Client: The target is an RNA polymerase sigma factor from Clostridia; the sequence may be one domain of it.
Target sequence: MDVDKKLIIKCKKYDKNSFMELFQLYEKYLYCLCYNYTQNQQDALDLVQETYIKVFNNISNFDESLPFHPWIRKITVNTCLNFKRAIKNNLVSLNQSLDEDITLEDILVSEDDVEDKIINLEIKRIIKDNLKEIPDKYRIIIVLRYYEDLNYNEIAKILDKPLGTVKTELYRAKAILKNKLKEAMEVRK
Starting minibinder: SEILEALRREAESLMREVLRLAAELEESEEDEEDEGSARERLVELYFEAVFAYKRYELLRALERAEQ

Here is the predicted structure of the unmutated complex.
């Protein structure tokens, strides 16, 4: 995603219309990234708003000779990693009723073909909730590797972790999924 | 939209491949090393399929919100 350097320069001068334009360009991308991490619509929306606040507060320090997209992505990832889900127990606000559901189940069940319907049920069993069962610290690496299509060195830079640590954590995330898939296949008997 | 339908077909194709490989692993009587390598390929394919569906799911939701 290419961002006009002139727009960034205006944002560094705190032009309100330029920030609105920048955030509109990134709204869908940031939401998708946060959603793939949190697996929750409201949490993803909260994290996008926190990201916008951090961009607003830090853009004056951004070196516009560098690509903007990696910069906002790193801010977003760090915002996700700092997210404290445990405190949101009974203090969740009036937005609880906005937890609208678009699920893989809705997409898969709408198929007409009987053969496709049987396949869709097995897909549902394999896909459903396995990502939620991967610990958050491993899930971010999965998202960066497979959703953002980043290599290990790029992931290490974003997470401020040694390359070897990234490799080990990705291996452990894959091992968790491997065991979940093995269990799902055994239950199918 | 045409883009949404293309994403749906891609995601479904990948998931069918996941199921085919999973079924092959269940029928295989190979030694543990060969089975372990095939399970690693299954994991890689699973993540490709999952995130193809996430792209489809999110675009569908965004198109609904715009209408």
């Amino acid at each position: 995603m290419d961002v006009d350097k002139k727009l960034i320069i205006k944002c560094k001068k705190y032009d309100k219309n330029s920030f609105m334009e920048l955030f509109q360009l990134y709204e869908k991308y940031l939401y998708c990234l946060c959603y793939n991490y949190t697996q929750n619509q409201q949490d993803a929306l909260d994290l996008v708003q926190e990201t916008y606040i951090k961009v607003f507060n830090n853009i004056s320090n951004f070196d516009e000779s560098l690509p903007f997209h990696p910069w906002i992505r790193k801010i977003t990832v760090n915002t996700c990693l700092n997210f404290k889900r445990a405190i949101k127990n009974n203090l969740v606000s009036l937005n609880q009723s906005l937890d609208e559901d678009i699920t893989l189940e809705d997409i898969l069940v709408s198929e007409d073909d009987v053969e496709d319907k049987i396949i869709n049920l097995e897909i549902k069993r394999i896909i459903k909730d396995n990502l939620k069962e991967i610990p958050d610290k491993y899930r971010i690496i999965i998202v960066l590797r497979y959703y953002e299509d980043l290599n290990y060195n790029e992931i290490a830079k974003i997470l401020d972790k040694p390359l070897g640590t990234v490799k080990t954590e990705l291996y452990r995330a894959k091992a968790i999924l491997k065991n979940k898939l093995k269990e799902a296949m055994e239950v199918r008997k | 939209s045409e883009i949404l339908e293309a994403l749906r077909r891609e995601a479904e194709s990948l998931m069918r491949e996941v199921l085919r490989l999973a079924a092959e692993l269940e029928e295989s009587e190979e030694d543990e090393e060969d089975e372990g390598s095939a399970r690693e390929r299954l994991v890689e394919l699973y993540f490709e399929a999952v995130f193809a569906y996430k792209r489809y799911e999110l675009l569908r939701a965004l198109e609904r919100a715009e209408q």

Consultant: Every statement here about structure or binding rests on computer prediction; nothing has been measured.

Client: Round one pairs R39M with E40D, both on the binder's helix 2. The starting design has no reliable predicted placement, so neither old residue can be given a contact. Do the two mutations together bring about stronger predicted binding than the start?

Consultant: Yes, much stronger binding is predicted, and the pair becomes the running best. M39 now lies against the target's K178 and K182, while D40 forms a salt bridge with K178. A likely reason is that acid suits this lysine-rich surface, though the two mutations can't be credited separately.

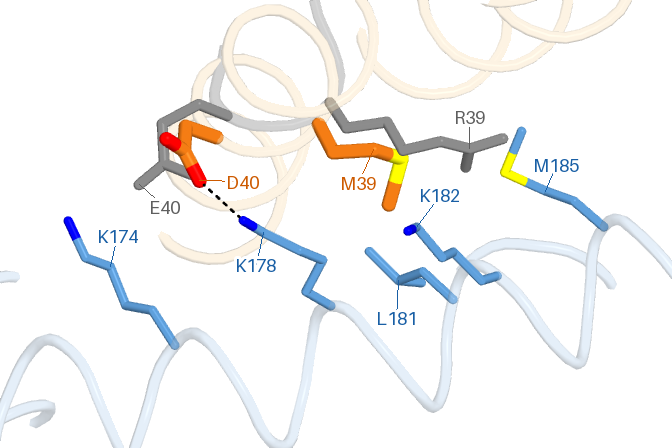
R39M and E40D on the binder, with the target's K174, K178, L181, K182 and M185; new side chains are orange, old ones gray and target residues blue. Each close-up shows one of several predicted models, with close polar atoms joined by dashes; only those that persist from model to model count as bonds in the text.

Client: Next is Y46A, also on helix 2. Y46 rests on the target's I127, L177 and L181, and its side chain hydrogen-bonds to N130 and to the backbone of K128 and N130. Pick the right word for the variant's predicted binding: stronger or weaker?

Consultant: Stronger, so Y46A is carried forward. A46 keeps only I127, but the modelled pose shifts: on helix 1, M15 now meets K124, L19 meets N120 and A22 meets M185. Perhaps the smaller side chain lets the binder settle differently; the contacts at position 46 alone wouldn't explain the gain.

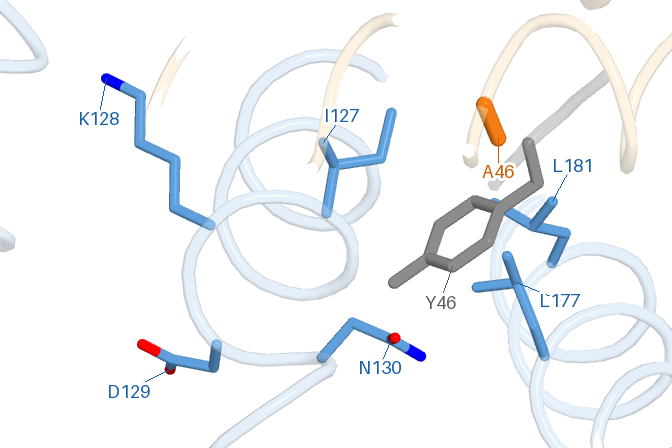
Y46A on the binder, with the target's I127, K128, D129, N130, L177 and L181.

Client: Now E44F. E44 makes a salt bridge with the target's K174, and both touches and hydrogen-bonds to Y146. Judge the variant: does predicted binding to the target drop?

Consultant: Yes, it drops sharply, and the running best stays put. The variant has no dependable predicted pose, so F44 can't be assigned any contacts. The probable problem is charge: phenylalanine is bulky and oily, and can't replace the acid facing K174.

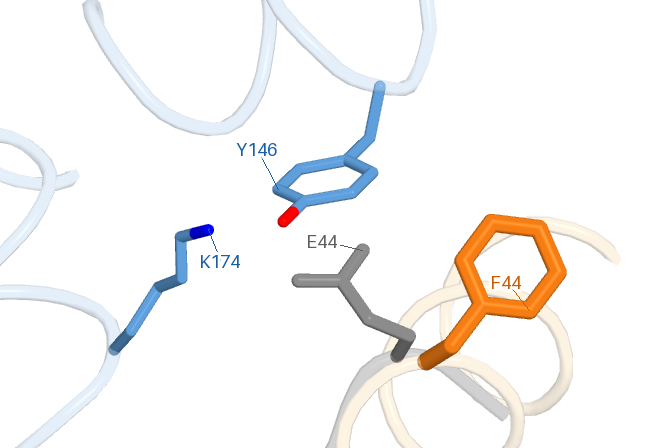
E44F laid onto the earlier design's pose, with the target's Y146 and K174.

Client: Round four combines E26T on helix 1 with L62F on helix 2. E26 only grazes I119, M185, R188 and K189 of the target; L62 sits against K28 and Y31. Are the two together good or bad for predicted binding?

Consultant: Good. Both join the running best. T26 now rests on R188, and F62 keeps K28 and Y31 while adding C32. The larger aromatic ring may cover more of that patch, but E26T came along too, so the gain isn't F62's alone.

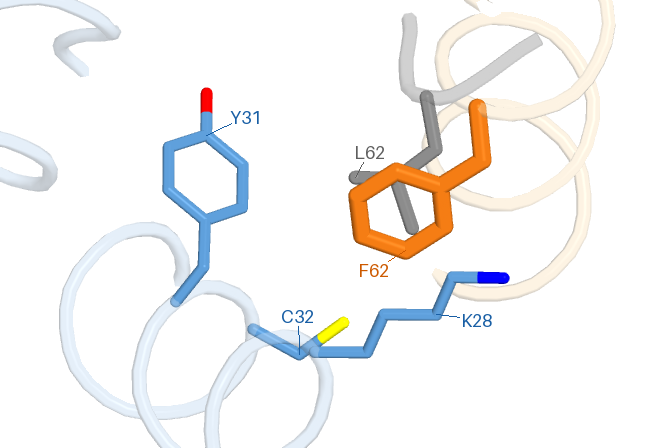
L62F on the binder, with the target's K28, Y31 and C32.

Client: Then M15I, on helix 1. M15 lies against the target's K124 and I127. Does this mutation bring about stronger predicted binding than that of the running best?

Consultant: No; it's expected to match, so the running best is unchanged. I15 keeps I127 and trades K124 for L108. Both side chains are oily and of similar size, which probably explains why the swap is tolerated.

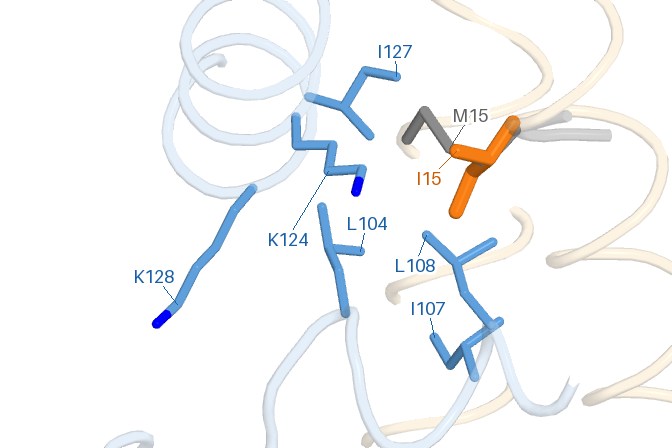
M15I on the binder, with the target's L104, I107, L108, K124, I127 and K128.

Client: V43T is next, on helix 2. V43 touches K174 and K178 of the target. Is the variant's predicted binding stronger or weaker?

Consultant: Neither; about equal, and V43 stays. T43 still reaches K178 and meets L177 in place of K174. Threonine is close to valine in size, so its extra polarity seems to cost little here.

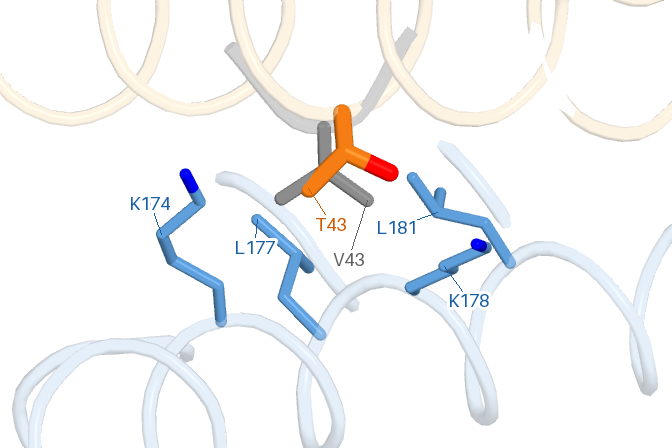
V43T on the binder, with the target's K174, L177, K178 and L181.

Client: Round seven makes E44D and E48Y together, both on helix 2. E44 still has its salt bridge to K174 and its contacts with Y146, while E48 has no steady partner on the target. Does predicted binding drop?

Consultant: No, it climbs, and both mutations are kept. D44 preserves every one of E44's contacts, as an acid of the same charge plausibly would. Y48 gains a new contact with Y146. That makes Y48 a tempting explanation, but the pair was never split.

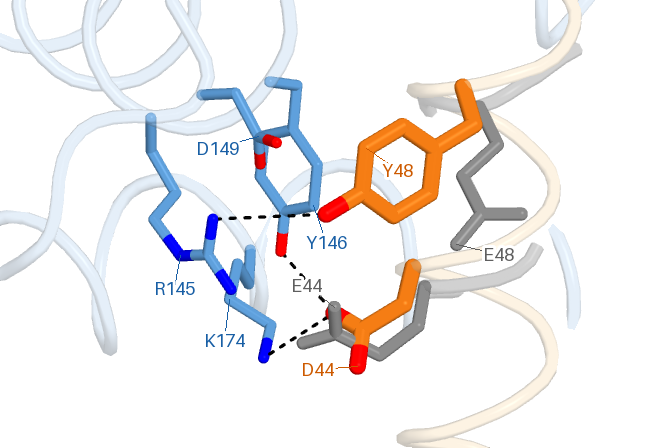
E44D and E48Y on the binder, with the target's R145, Y146, D149 and K174.

Client: Now F51M with F62I, both on helix 2. F51 nestles among the target's N36, L131, I142, V143, Y146 and Y147; F62 covers K28, Y31 and C32. Good or bad for predicted binding?

Consultant: Bad, so neither is adopted. M51 holds all its partners except N36, whereas I62 retains only K28. Elsewhere, Y53 loses L104. Losing two aromatic rings probably hurts, though how much each matters is unclear.

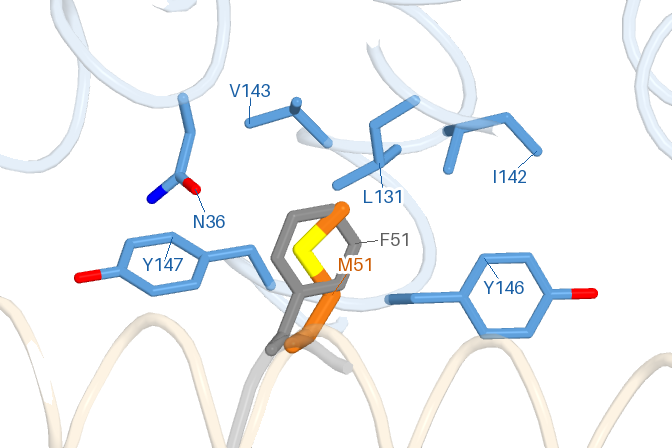
F51M on the binder, with the target's N36, L131, I142, V143, Y146 and Y147.

Client: Round nine joins G36P and F47D on helix 2. G36 merely brushes the target's K178, but F47 sits against I142, Y146, K174 and L177. Does the pair bring about stronger predicted binding than the running best?

Consultant: No, predicted binding weakens drastically, and the pose is no longer reliable. The running best stands. An acid is likely a poor replacement for F47 beside oily I142 and L177, but proline can also disturb a helix, so the blame can't be divided.

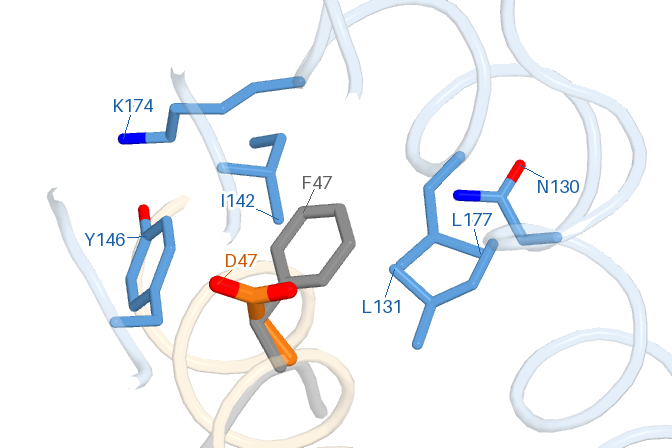
F47D laid onto the earlier design's pose, with the target's N130, L131, I142, Y146, K174 and L177.

Client: Next, A23R on helix 1 comes with E57L on helix 2. A23 has no steady contact, and E57 just skims the target's T103. Stronger or weaker predicted binding?

Consultant: Neither; the two designs come out level, and the running best remains. R23 gains a salt bridge with D116, as opposite charges allow, and L57 finds I102. Yet Y53 loses L104. New contacts at the margin don't translate into a predicted gain.

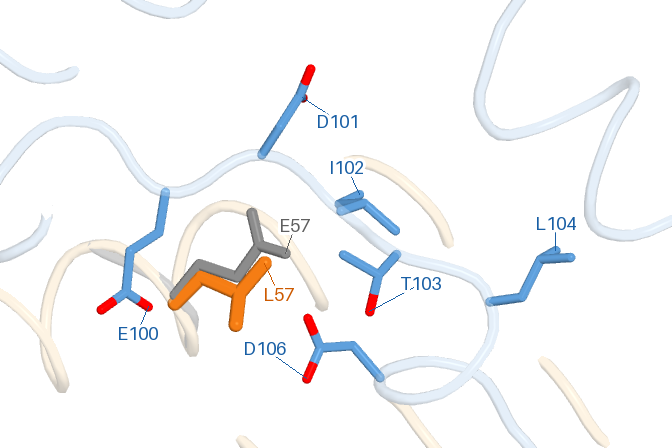
E57L on the binder, with the target's E100, D101, I102, T103, L104 and D106.

Client: L25G on helix 1 and L42Q on helix 2 come together. L25 touches the target's M185, and L42 touches L181. Judge the variant: does predicted binding drop?

Consultant: Yes, it drops, and both leucines stay. G25 loses M185 altogether, since glycine has no side chain to reach it. Q42 still touches L181, but with a more polar group. Either change could contribute.

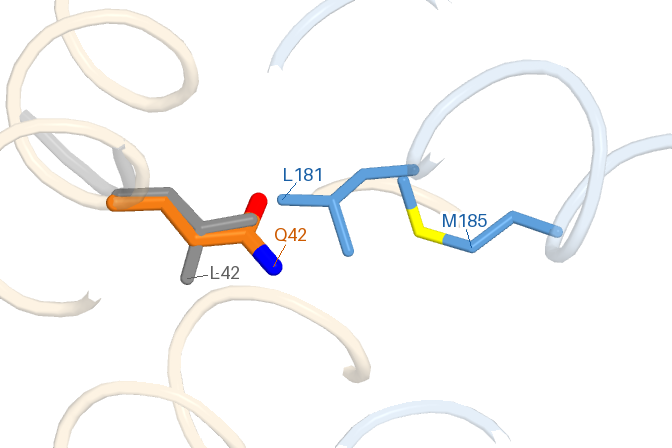
L42Q on the binder, with the target's L181 and M185.

Client: Now Y48K with F51A, on helix 2. Y48 meets Y146 of the target, and F51 still fills its spot among N36, L131, I142, V143, Y146 and Y147. Good or bad for predicted binding?

Consultant: Bad; the running best holds. K48 still touches Y146, but A51 keeps only Y146 and Y147. Alanine is probably too small to fill the space F51 occupied, although Y48K may share responsibility. K54 also loses its hydrogen bond to Q39.

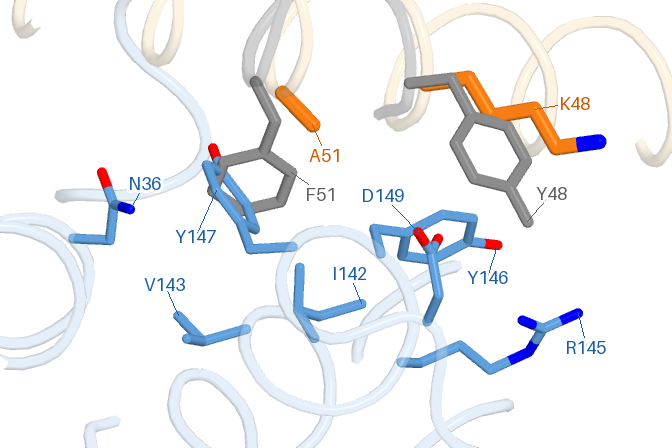
F51A and Y48K on the binder, with the target's N36, I142, V143, R145, Y146, Y147 and D149.

Client: E12Y on helix 1 is joined by F62T on helix 2. E12 grazes the target's I107; F62 covers K28, Y31 and C32. Is stronger binding predicted than for the running best?

Consultant: No, weaker binding is predicted, and neither is kept. Y12 makes a firmer contact with I107, but T62 is left with K28 alone. Threonine's small size likely leaves Y31 and C32 uncovered.

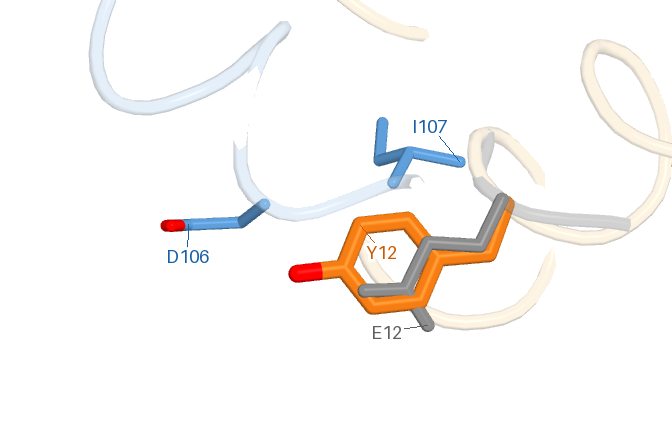
E12Y on the binder, with the target's D106 and I107.

Client: R41E reverses a charge on helix 2, where R41 has no steady target contact. Stronger or weaker predicted binding?

Consultant: Neither; about equal, so R41 remains. E41 finds no steady partner either, which fits a position that seems to lie outside the interface.

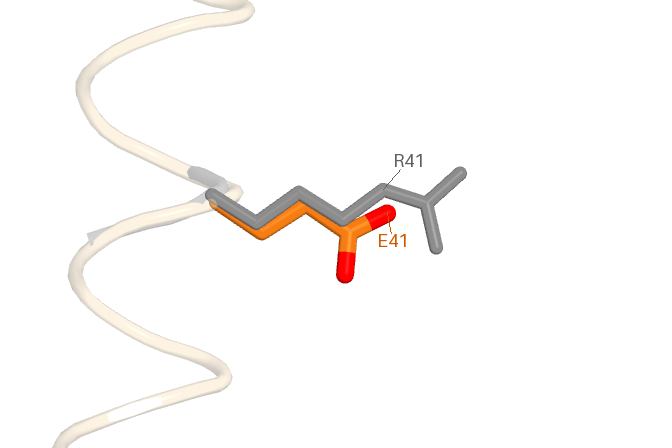
R41E on the binder, with no target residue close enough to be drawn.

Client: Then Y48H with R60L, both on helix 2. Y48 touches the target's Y146, while R60 touches nothing steadily. Does predicted binding drop?

Consultant: No, it holds steady, and the running best is unchanged. H48 still meets Y146, perhaps because histidine is also aromatic, and L60 remains without a steady contact.

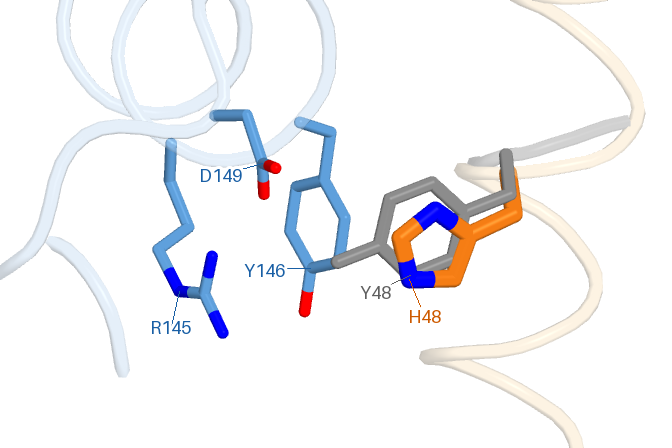
Y48H on the binder, with the target's R145, Y146 and D149.

Client: So which design finishes best?

Consultant: The one from round seven, carrying R39M, E40D, Y46A, E26T, L62F, E44D and E48Y. It is predicted to bind far better than the start, with a confident pose.
Final design: SEILEALRREAESLMREVLRLAAELTESEEDEEDEGSAMDRLVDLAFYAVFAYKRYELLRAFERAEQ

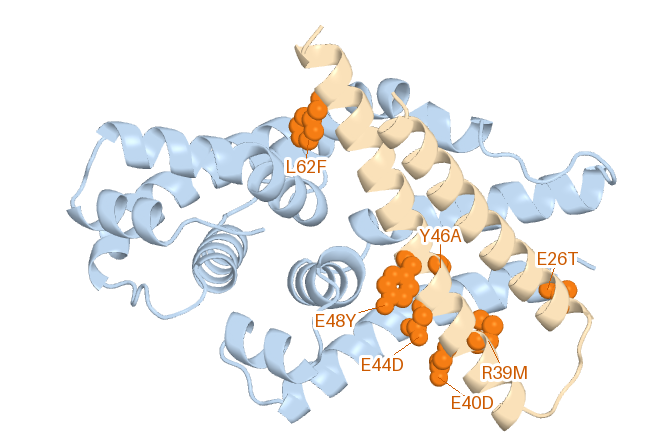
The whole final complex, with the target in pale blue, the binder in pale orange and the side chains that differ from the start as orange spheres.

Client: What does this target want from a binder?

Consultant: The predictions favor a helix 2 with an oily face and well-placed acids. F47 and F51 fill the groove around I142 and Y146, and F62 covers K28, Y31 and C32. Large aromatics look best at 51 and 62: each smaller or non-aromatic replacement came with a predicted loss, though always beside another mutation. An acid at 47 is best avoided, with the caveat that it was tried only alongside G36P.

Position 44 wants an acid for K174: aspartate keeps glutamate's contacts, while phenylalanine alone ruins the prediction. D40 plays a similar role with K178, though its benefit was never separated from M39's. At 46, small alanine is favored over tyrosine.

On helix 1, L25 offers M185 an oily partner, and position 15 accepts methionine or isoleucine. Position 43 tolerates valine or threonine, and 48 seems to accept tyrosine or histidine against Y146. Changes away from the interface, as at 41, promise little.